On one strand of this target sits a broad tryptophan, offering a binder a flat aromatic surface with an acidic glutamate close by. The target is a bacterial fructose 1,6-bisphosphatase, and the sequence shown may be only one domain of it. The binder is a small helical protein of 88 residues.

Target sequence: MTRSHLSLPLRRPSVRRATATLAAVALAGSLLAGCASSPAAGAATPTPTPTPTASIAFDSVFTYDGSQTLTSEVADQLEVRLELWADEPKRTLEWTPDNPKSFGFAVNVYDHRVDEKAVLEQKRRVYISAISITSQTSQTSGQVSQPFQFTADPRTLVPTDTLRSDQGLLLNSYQGGLLVPSTTIAQLPADTYGLTLQFAMTVTVEGAAAGGAFTQQTVYQTVPIAIAPAA

Starting binder sequence: SLFEEEDEEAIEALIEFVEENPEEFAERVERLGEKYEDEKDEEESKSLEIKILLSAINRYRAKPDKDLKSFNRQQLVVLARFIFEEER

The predicted pose of the binder on its target:
């Protein structure tokens, strides 16, 4: 793999949204119009308003910080780092069962035995050949579902000129590992108060000795996410 | 893509810019976010470059005091390009 062929296009999408003039006060306008529209007639079957569900505490670093960093030591002083961040990090407390919930993540390697600026030949190579995310809901009904899944060969998630081998995507490449800019968790069951993601990353690590053998392992990380009550 | 040298220089320039001009960097990040988050186009129509830019902006917004050197290098290269092109 010779270098970044990622020719970053000069993208100037100049589509400008009008600055929203936030005259958002339709609340009062509809309250009595609905009440007065037919007080005696046609009120045979009013649509019941759902009772708000009390929130259940669900501990989540990601939800409170808008991001989370998780590390795994895959060999002596060799760290695989998973980082996640929400598309709107200050609004993660507004994640509900119904709305789109978007986040990005990155996987990088840090070899703490060598200087950060050391060339690749001085680092223990780490390849990633598989990444998956499974999920499990926490629901007030006591039911459990798996509403979000993500599975990929990381080589398919990056530009084709990114350094790689038959063992996977090179995580210590000059191009900086794996980046998934955004992915979306869609609708969850309505009584969901938490969602737990489990990342599984299959990595292959070069041994320290000259000519050292590569060894494979799966790295697991868990990310709890709090889900605010449905309306 | 022949010259990773150019990418490294851009990243180093960005790091130096942020260290010397943290307030202006923060202002440019917010302008870039507003500019590209407000597009009416569907998420699927955004170029990969814009998606990487927005991911870097979102990561910065989550932890503004986080050391930029720890960002993914694709994020850093794209961020550098847009930050310095705003000046032109």

The tryptophan is the target's Trp85, and the glutamate is Glu83. In the starting design, the binder's Ser55 packs against Trp85 and hydrogen-bonds to it through its own backbone, while the binder's Arg59 lies on Trp85 and forms a salt bridge with Glu83. Around them the target offers Pro89 and Pro181, the greasy Leu179, and a loop from Tyr174 to Gly177 with exposed backbone. The structures and the binding changes described here all come from a computer model judging predicted interfaces; none has been measured.

What happens if a binder loop residue far from the target changes, Ser45→Asn? The mutation is predicted to be beneficial, and it is carried forward. Neither side chain has a steady contact with the target, but the binder's pose shifts. Its Asn72 now hydrogen-bonds to the target's Asn108, and its Gln74 to the backbone of Gly177, while the binder's Lys66 loses its salt bridge with Glu83. The new hydrogen bonds may outweigh the lost one, though how residue 45 brings this about is unclear.

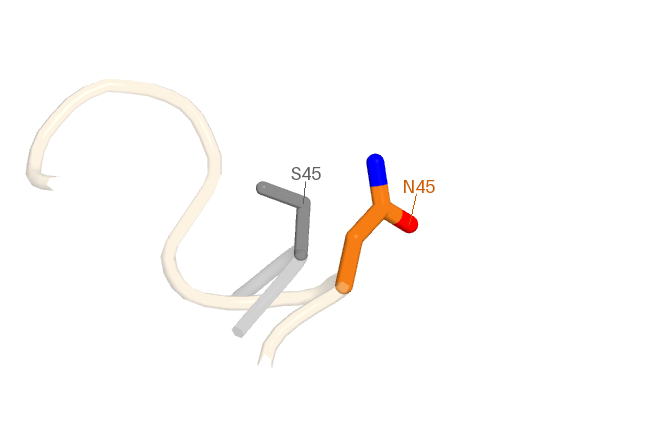
Close-up of Ser45→Asn, with the old side chain in gray and the new one in orange; target residues are drawn in blue in these views, but none is close enough to appear here. These views use one predicted model apiece and draw its polar contacts as dashes; some don't hold up in repeat predictions, and the text doesn't count them.

Can the binder give up a charge and a longer polar side chain at once, with Arg59→Phe/Gln74→Ser? The pair is predicted to be neutral, so the best design so far stays as it is. Arg59 loses its salt bridge with the target's Glu83, but Phe59 still packs on Glu83 and Trp85. Ser74 only grazes Gln175 and Leu179, where Gln74 had packed on Leu179 and bonded to the backbone of Gly177. Aromatic contact with Trp85 may make up for some of what is lost.

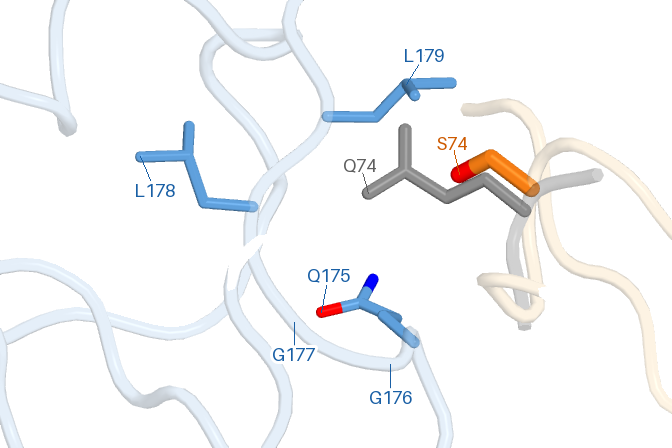
Close-up of Gln74→Ser, with the target's Gln175, Gly176, Gly177, Leu178 and Leu179.

What if the binder's Gln74 becomes longer and charged instead, Gln74→Arg? The modelled interaction is essentially unchanged, and the mutation is not kept. Arg74 keeps the hydrogen bond to the backbone of the target's Gly177, adds one to the backbone of Gln175 and packs on Val158. It gives up Leu179, which the binder's Asn72 now covers. Gains and losses seem to cancel.

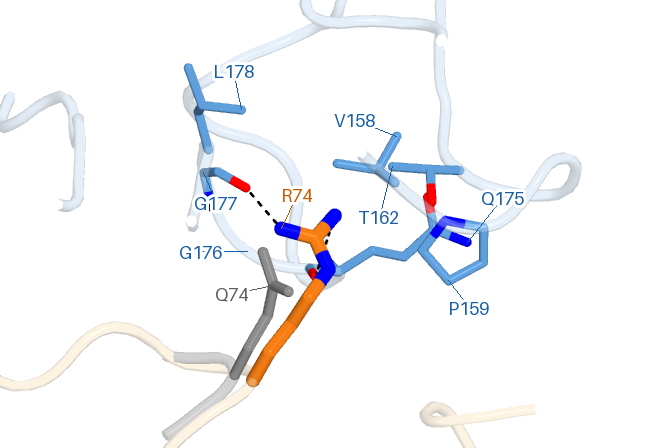
Close-up of Gln74→Arg, with the target's Val158, Pro159, Thr162, Gln175, Gly176, Gly177 and Leu178.

How does the interface take two slightly larger polar groups, Phe3→Tyr/Ser55→Asn? This design is predicted to be highly deleterious, and the best design so far stands. Before the change, the binder's Phe3 packs on the target's Tyr174 and Gln175, and Ser55 sits against Trp85 and Pro181. Afterwards the model finds no binding arrangement it trusts, so there are no new contacts to read. Asn is bulkier than Ser and may crowd this spot, but the two mutations are not separated.

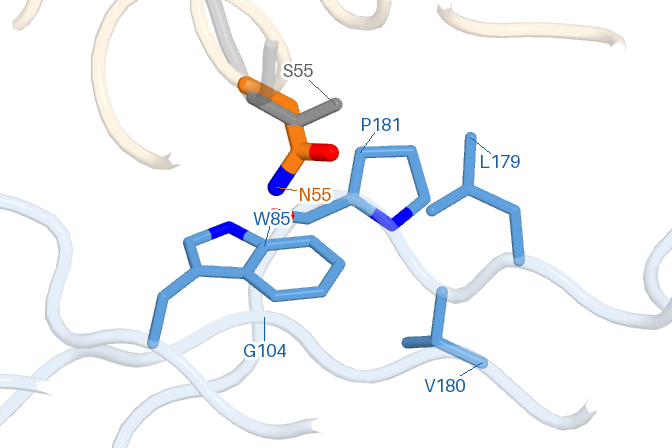
Close-up of Ser55→Asn, the variant laid onto the earlier design's pose, with the target's Trp85, Gly104, Leu179, Val180 and Pro181.

Would the largest aromatic side chain suit the binder's position 59, Arg59→Trp? It is expected to hurt, and it is dropped. The binder takes up a different pose, in which Trp59 leaves the target's Glu83 and Trp85 and packs on Ala106, Asn108 and the stretch from Gly176 to Leu179. Trp is larger than Phe, so its bulk may be what the original pose cannot accommodate.

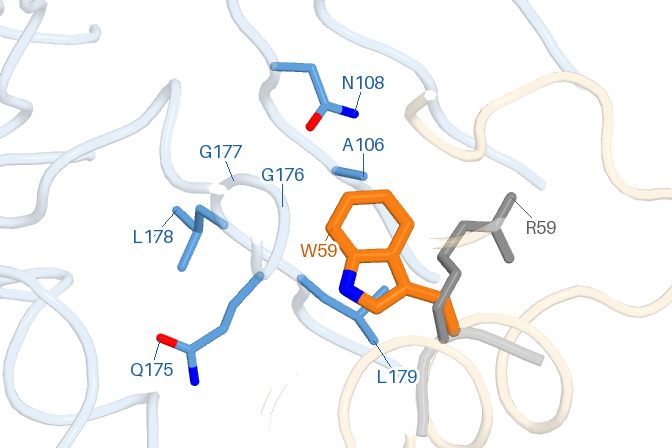
Close-up of Arg59→Trp, the old binder laid onto the new pose, with the target's Ala106, Asn108, Gln175, Gly176, Gly177, Leu178 and Leu179.

Could a greasy side chain make more of the target's Trp85 and Pro181, Ser55→Leu? The complex is predicted to be severely destabilized, and the best design so far is unchanged. Ser55 had packed on both residues and used its backbone to hydrogen-bond to Trp85; with Leu55, no credible pose emerges. This is a single mutation, so the predicted loss belongs to it. The likely problem is size, since Leu is much larger than Ser.

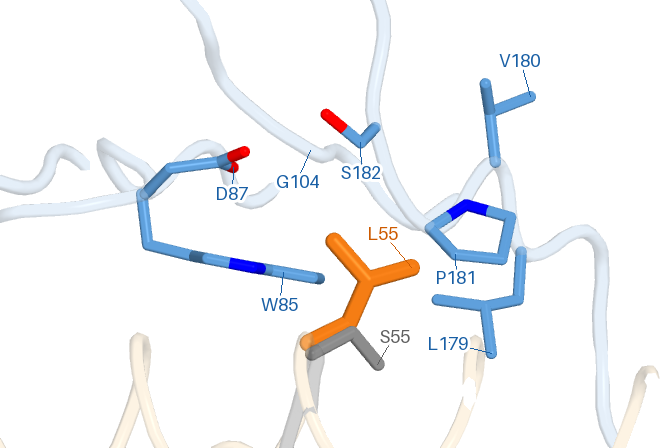
Close-up of Ser55→Leu, the variant laid onto the earlier design's pose, with the target's Trp85, Asp87, Gly104, Leu179, Val180, Pro181 and Ser182.

What do a shorter residue and a longer one do together in the binder's loop, Lys69→Ala/Asn72→Gln? The pair is predicted to stabilize the complex, and both mutations are carried forward. Asn72 had packed on the target's Ala106 and bonded to Asn108. Gln72 keeps the Asn108 bond, adds hydrogen bonds to the backbones of Gly176 and Leu178, and packs on Leu179. The backbone of residue 69 switches its hydrogen bond from Tyr110 to Gln175. Elsewhere, the binder's Ile52 moves from Leu179 to Pro181, and Asn58 bonds to the backbone of Glu88. The extra length of Gln may help it reach more partners, but credit cannot be divided between the two changes.

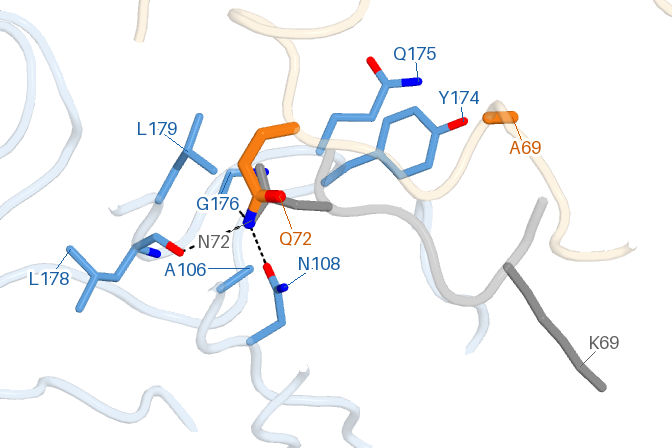
Close-up of Asn72→Gln and Lys69→Ala, with the target's Ala106, Asn108, Tyr174, Gln175, Gly176, Leu178 and Leu179.

Does the binder's new Gln72 tolerate replacement by a rigid residue alongside a charge reversal, Asp65→Lys/Gln72→Pro? The design is predicted to be very damaging and is set aside. Residue 65 has no steady contact with the target in either form. Pro72 packs on the target's Ala106 but loses every hydrogen bond Gln72 made, as well as its contact with Leu179. Proline's side chain cannot hydrogen-bond, which may contribute, though the charge reversal could matter too.

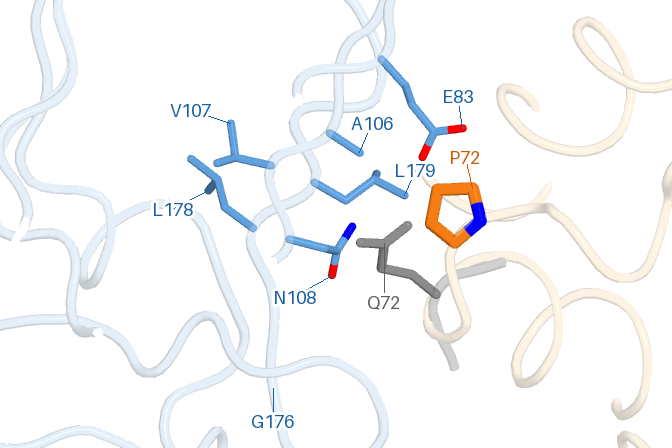
Close-up of Gln72→Pro, with the target's Glu83, Ala106, Val107, Asn108, Gly176, Leu178 and Leu179.

What if the same proline comes with a new aromatic ring, Lys63→Phe/Gln72→Pro? The modelled interaction becomes far weaker, and neither mutation is kept. Lys63 had no steady contact; Phe63 packs on the target's Asp65, Gly66 and Pro89. But the whole pose is different, with Pro72 now against Glu83 and Trp85. The fresh contacts apparently do not repay the loss of the earlier arrangement.

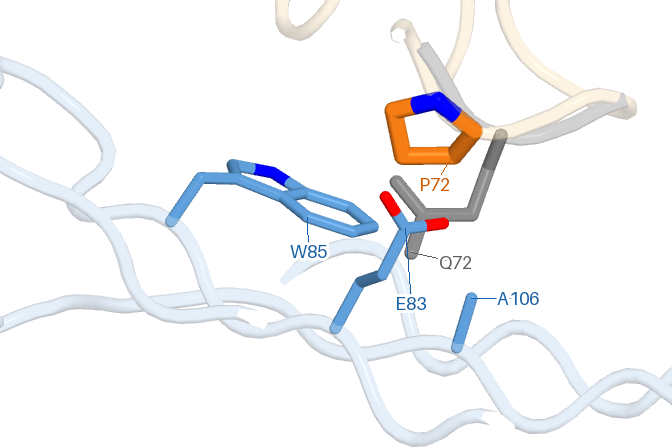
Close-up of Gln72→Pro from the Lys63→Phe/Gln72→Pro design, the old binder laid onto the new pose, with the target's Glu83, Trp85 and Ala106.

And if the proline is paired with a tyrosine beside the target's Trp85, Arg59→Tyr/Gln72→Pro? This one is predicted to be neutral, so the best design so far remains. Pro72 again loses the hydrogen bonds of Gln72 and packs on Ala106. Tyr59 gives up Arg59's salt bridge but hydrogen-bonds to Glu83 and packs on Ser67, Glu83 and Trp85. Tyr is both aromatic and polar, which may offset the losses at position 72.

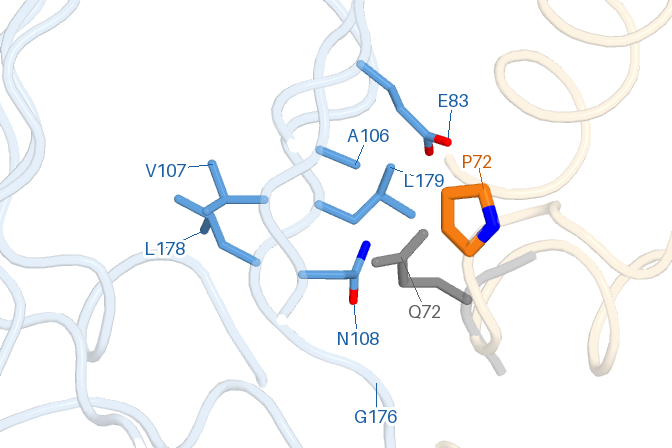
Close-up of Gln72→Pro from the Arg59→Tyr/Gln72→Pro design, with the target's Glu83, Ala106, Val107, Asn108, Gly176, Leu178 and Leu179.

Can two binder positions without steady contacts be put to work, Leu48→Tyr/Val78→Met? The pair is expected to hurt, and it is not adopted. Tyr48 does gain packing on the target's Pro159, while Met78 still touches nothing steadily. The binder's Ile52 goes back from Pro181 to Leu179, and Asn58 trades the backbone of Glu88 for that of Asp87. These exchanges look roughly even, so the contacts do not explain the decline.

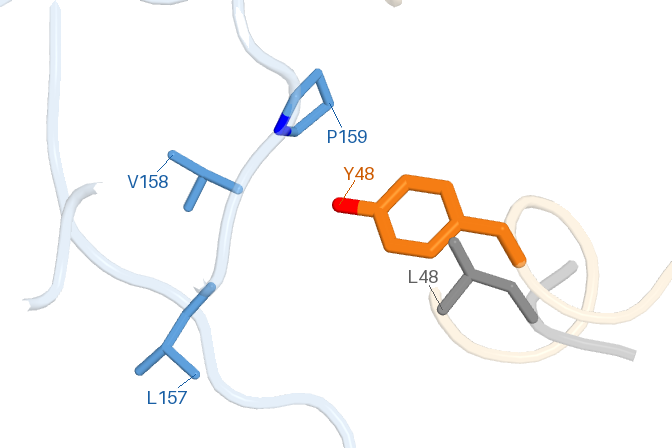
Close-up of Leu48→Tyr, with the target's Leu157, Val158 and Pro159.

What follows when the binder's loop is made more polar, Ala69→His/Phe71→Ser? The complex is predicted to be strongly destabilized, and the best design so far is retained. The pose is different: the backbone of residue 69 leaves the target's Gln175 for Arg81 and Tyr110. Phe71 had barely met Gln175, whereas Ser71 hydrogen-bonds to Glu83 and packs on Trp85. His is much bulkier than Ala and may disturb the loop, but Phe71→Ser could be equally to blame.

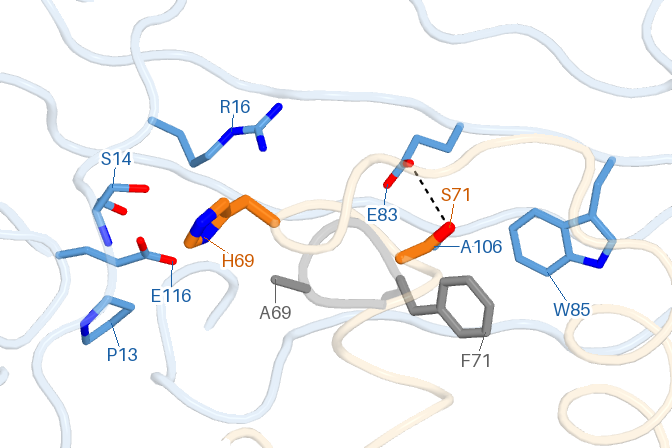
Close-up of Ala69→His and Phe71→Ser, the old binder laid onto the new pose, with the target's Pro13, Ser14, Arg16, Glu83, Trp85, Ala106 and Glu116.

Is an even smaller side chain acceptable against the target's Trp85, Glu4→Gly/Ser55→Ala? The design is predicted to be severely deleterious and goes no further. Ala55 still packs on Trp85 and Pro181, but the hydrogen bond from the backbone of residue 55 to Trp85 is gone. Glu4 had no steady contact, nor does Gly4. The missing bond may be part of the cost, although glycine's flexibility at position 4 might also play a role.

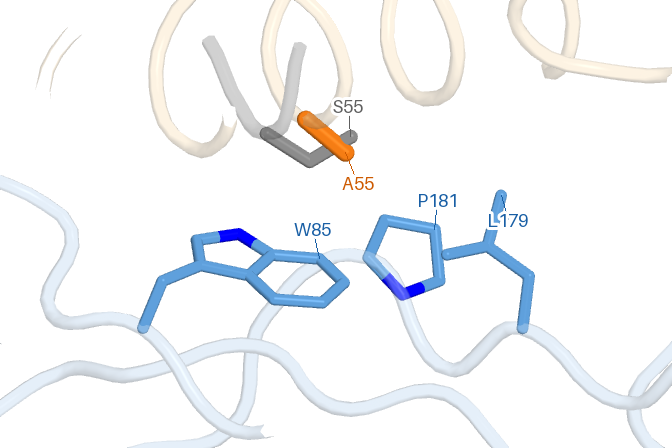
Close-up of Ser55→Ala, with the target's Trp85, Leu179 and Pro181.

Can two large aromatics replace polar loop residues of the binder, Lys66→Tyr/Gln72→Trp? The change is predicted to be extremely damaging, and the best design so far holds. Lys66 had formed a salt bridge with the target's Glu83, despite lying near the like-charged Arg81, and Gln72 had supplied its set of hydrogen bonds. The model no longer commits to any pose. Tyr cannot replace the positive charge and Trp is far bulkier than Gln; either could be responsible.

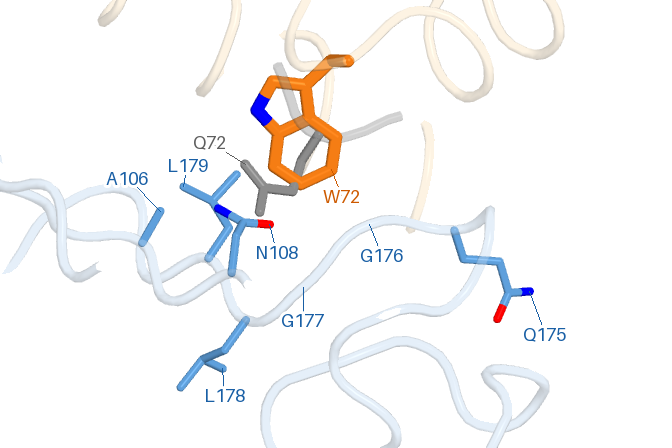
Close-up of Gln72→Trp, with the target's Ala106, Asn108, Gln175, Gly176, Gly177, Leu178 and Leu179.

What if two of the binder's arginines lose their positive charge, Arg59→Asn/Arg61→Asp? The modelled interaction weakens greatly, and both mutations are discarded. Asn59 still packs on the target's Trp85 but has no salt bridge with Glu83. Asp61 makes only slight contact with Pro89 and Lys90, where Arg61 had packed on Pro89. Asn brings neither the charge of Arg nor an aromatic ring, a plausible part of the loss.

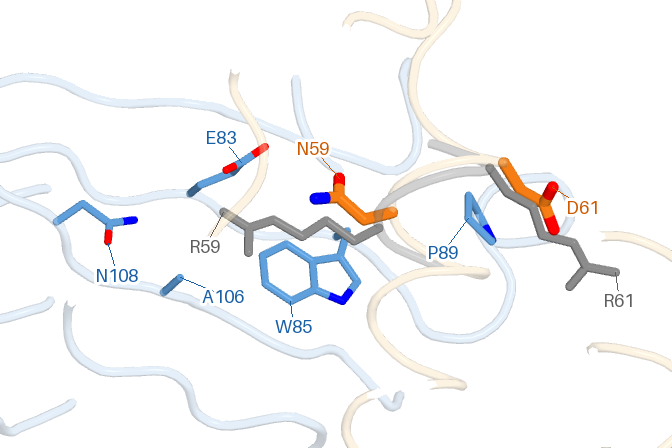
Close-up of Arg59→Asn and Arg61→Asp, with the target's Glu83, Trp85, Pro89, Ala106 and Asn108.

Does it help to remove a charge clash and enlarge a small residue, Glu37→Lys/Ala62→Leu? On the contrary, the pair is predicted to be highly damaging, and it is rejected. Glu37 had packed on the target's Glu88 despite their like charges; Lys37 makes no steady contact. Leu62 packs on Ser67 as well as Pro89, but the backbone bond from Ser55 to Trp85 disappears, along with Arg61's packing on Pro89. Leu's extra bulk may displace these neighbors.

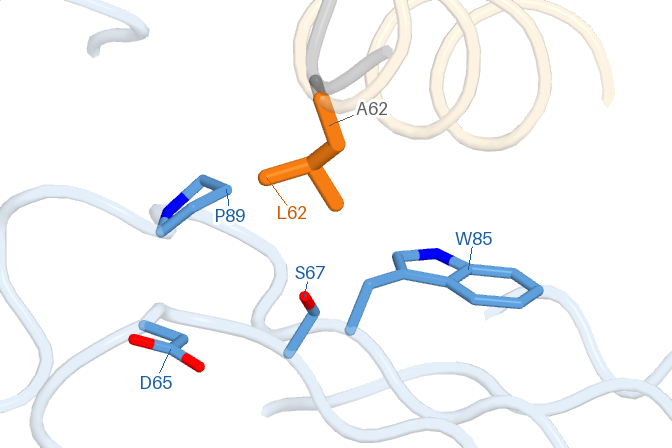
Close-up of Ala62→Leu, the old binder laid onto the new pose, with the target's Asp65, Ser67, Trp85 and Pro89.

Does a charge near the end of the binder matter if it never meets the target, Glu85→Leu? The mutation is expected to hurt, and the best design so far keeps its glutamate. Neither residue has a steady contact, yet the pose shifts. The binder's Glu8 gains a hydrogen bond to the target's Tyr174 and Lys51 packs on Pro181, while Ile52 leaves Pro181 for Leu179 and Asn58 loses its bond to the backbone of Glu88. The contacts do not account for the result.

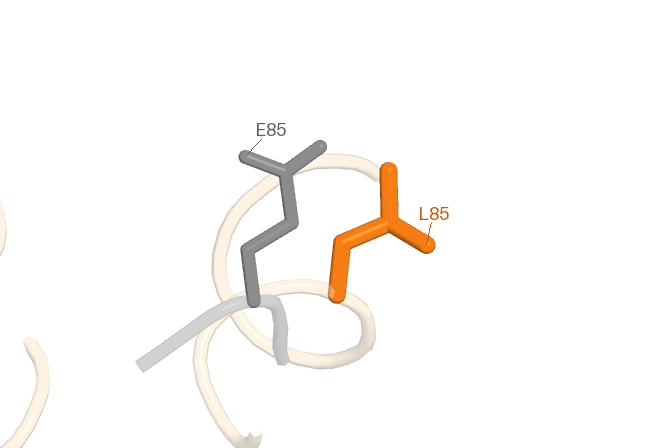
Close-up of Glu85→Leu, with no target residue close enough to be drawn.

How sensitive is the binder to two modest substitutions, Ile11→Leu/Ala69→Ser? The complex is predicted to be drastically destabilized, and neither change is kept. Ile11 had only brushed the target's Gln175, and the backbone of Ala69 had hydrogen-bonded to it. The model now offers no dependable pose. Both changes are small, and nothing in the contacts shows why they should cost so much.

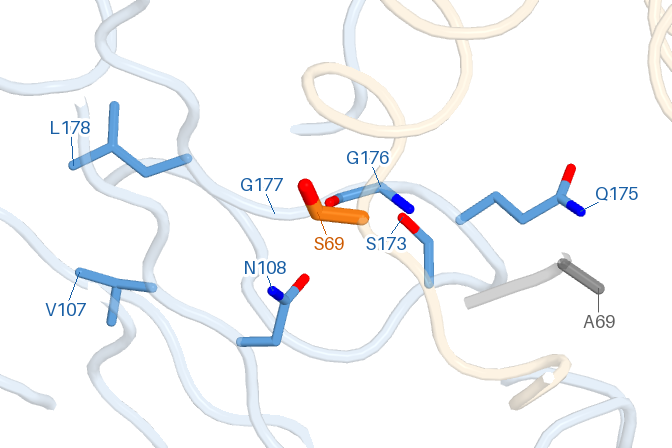
Close-up of Ala69→Ser, the variant laid onto the earlier design's pose, with the target's Val107, Asn108, Ser173, Gln175, Gly176, Gly177 and Leu178.

The overall best is therefore the design carrying Ser45→Asn/Lys69→Ala/Asn72→Gln, predicted to bind better than the starting one.

Final binder sequence: SLFEEEDEEAIEALIEFVEENPEEFAERVERLGEKYEDEKDEEENKSLEIKILLSAINRYRAKPDKDLASFQRQQLVVLARFIFEEER

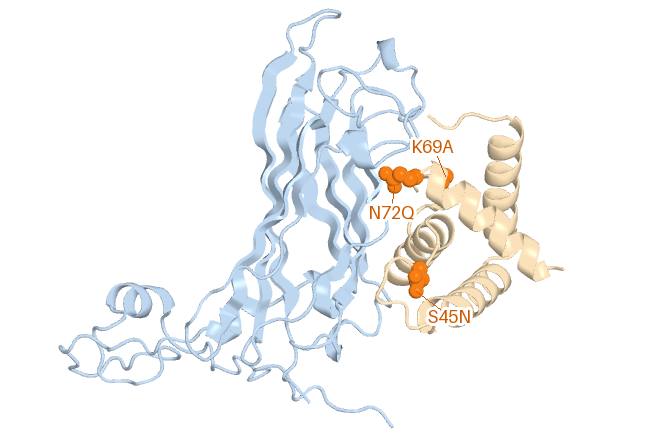
The whole final complex, with the target in pale blue, the binder in pale orange, and the side chains that differ from the start as orange spheres.

What does this target want from a binder? The predictions favor a small serine at position 55, against the target's Trp85 and Pro181. Leu alone is strongly unfavorable there, and Asn and Ala also fare badly, though each came with a second mutation. At position 59, facing Trp85 and Glu83, they favor Arg; Phe and Tyr are tolerated in combinations, Trp is worse, and Asn fails alongside a change at Arg61.

At position 72, a long polar side chain such as Gln suits Asn108 and the exposed backbone of Gly176 and Leu178. Pro and Trp lose that role, yet Pro is tolerated when Tyr occupies position 59, so the hydrogen bonds are not strictly indispensable. Position 74 is more forgiving: Arg is neutral alone, and Ser is neutral alongside Phe59, although both were tried before Gln72 was in place.

More tentatively, because the evidence comes from paired mutations, the predictions favor keeping Ala at 69, a positive charge at 66 near Glu83, and a small residue at 62 beside Pro89. It is best to avoid bulk where the binder fits closely, and not to count on a new contact to make up for a disturbed pose. Residues that never touch the target deserve care too: Asn45 is predicted to help and the loss of Glu85 to hurt, for reasons the contacts do not reveal.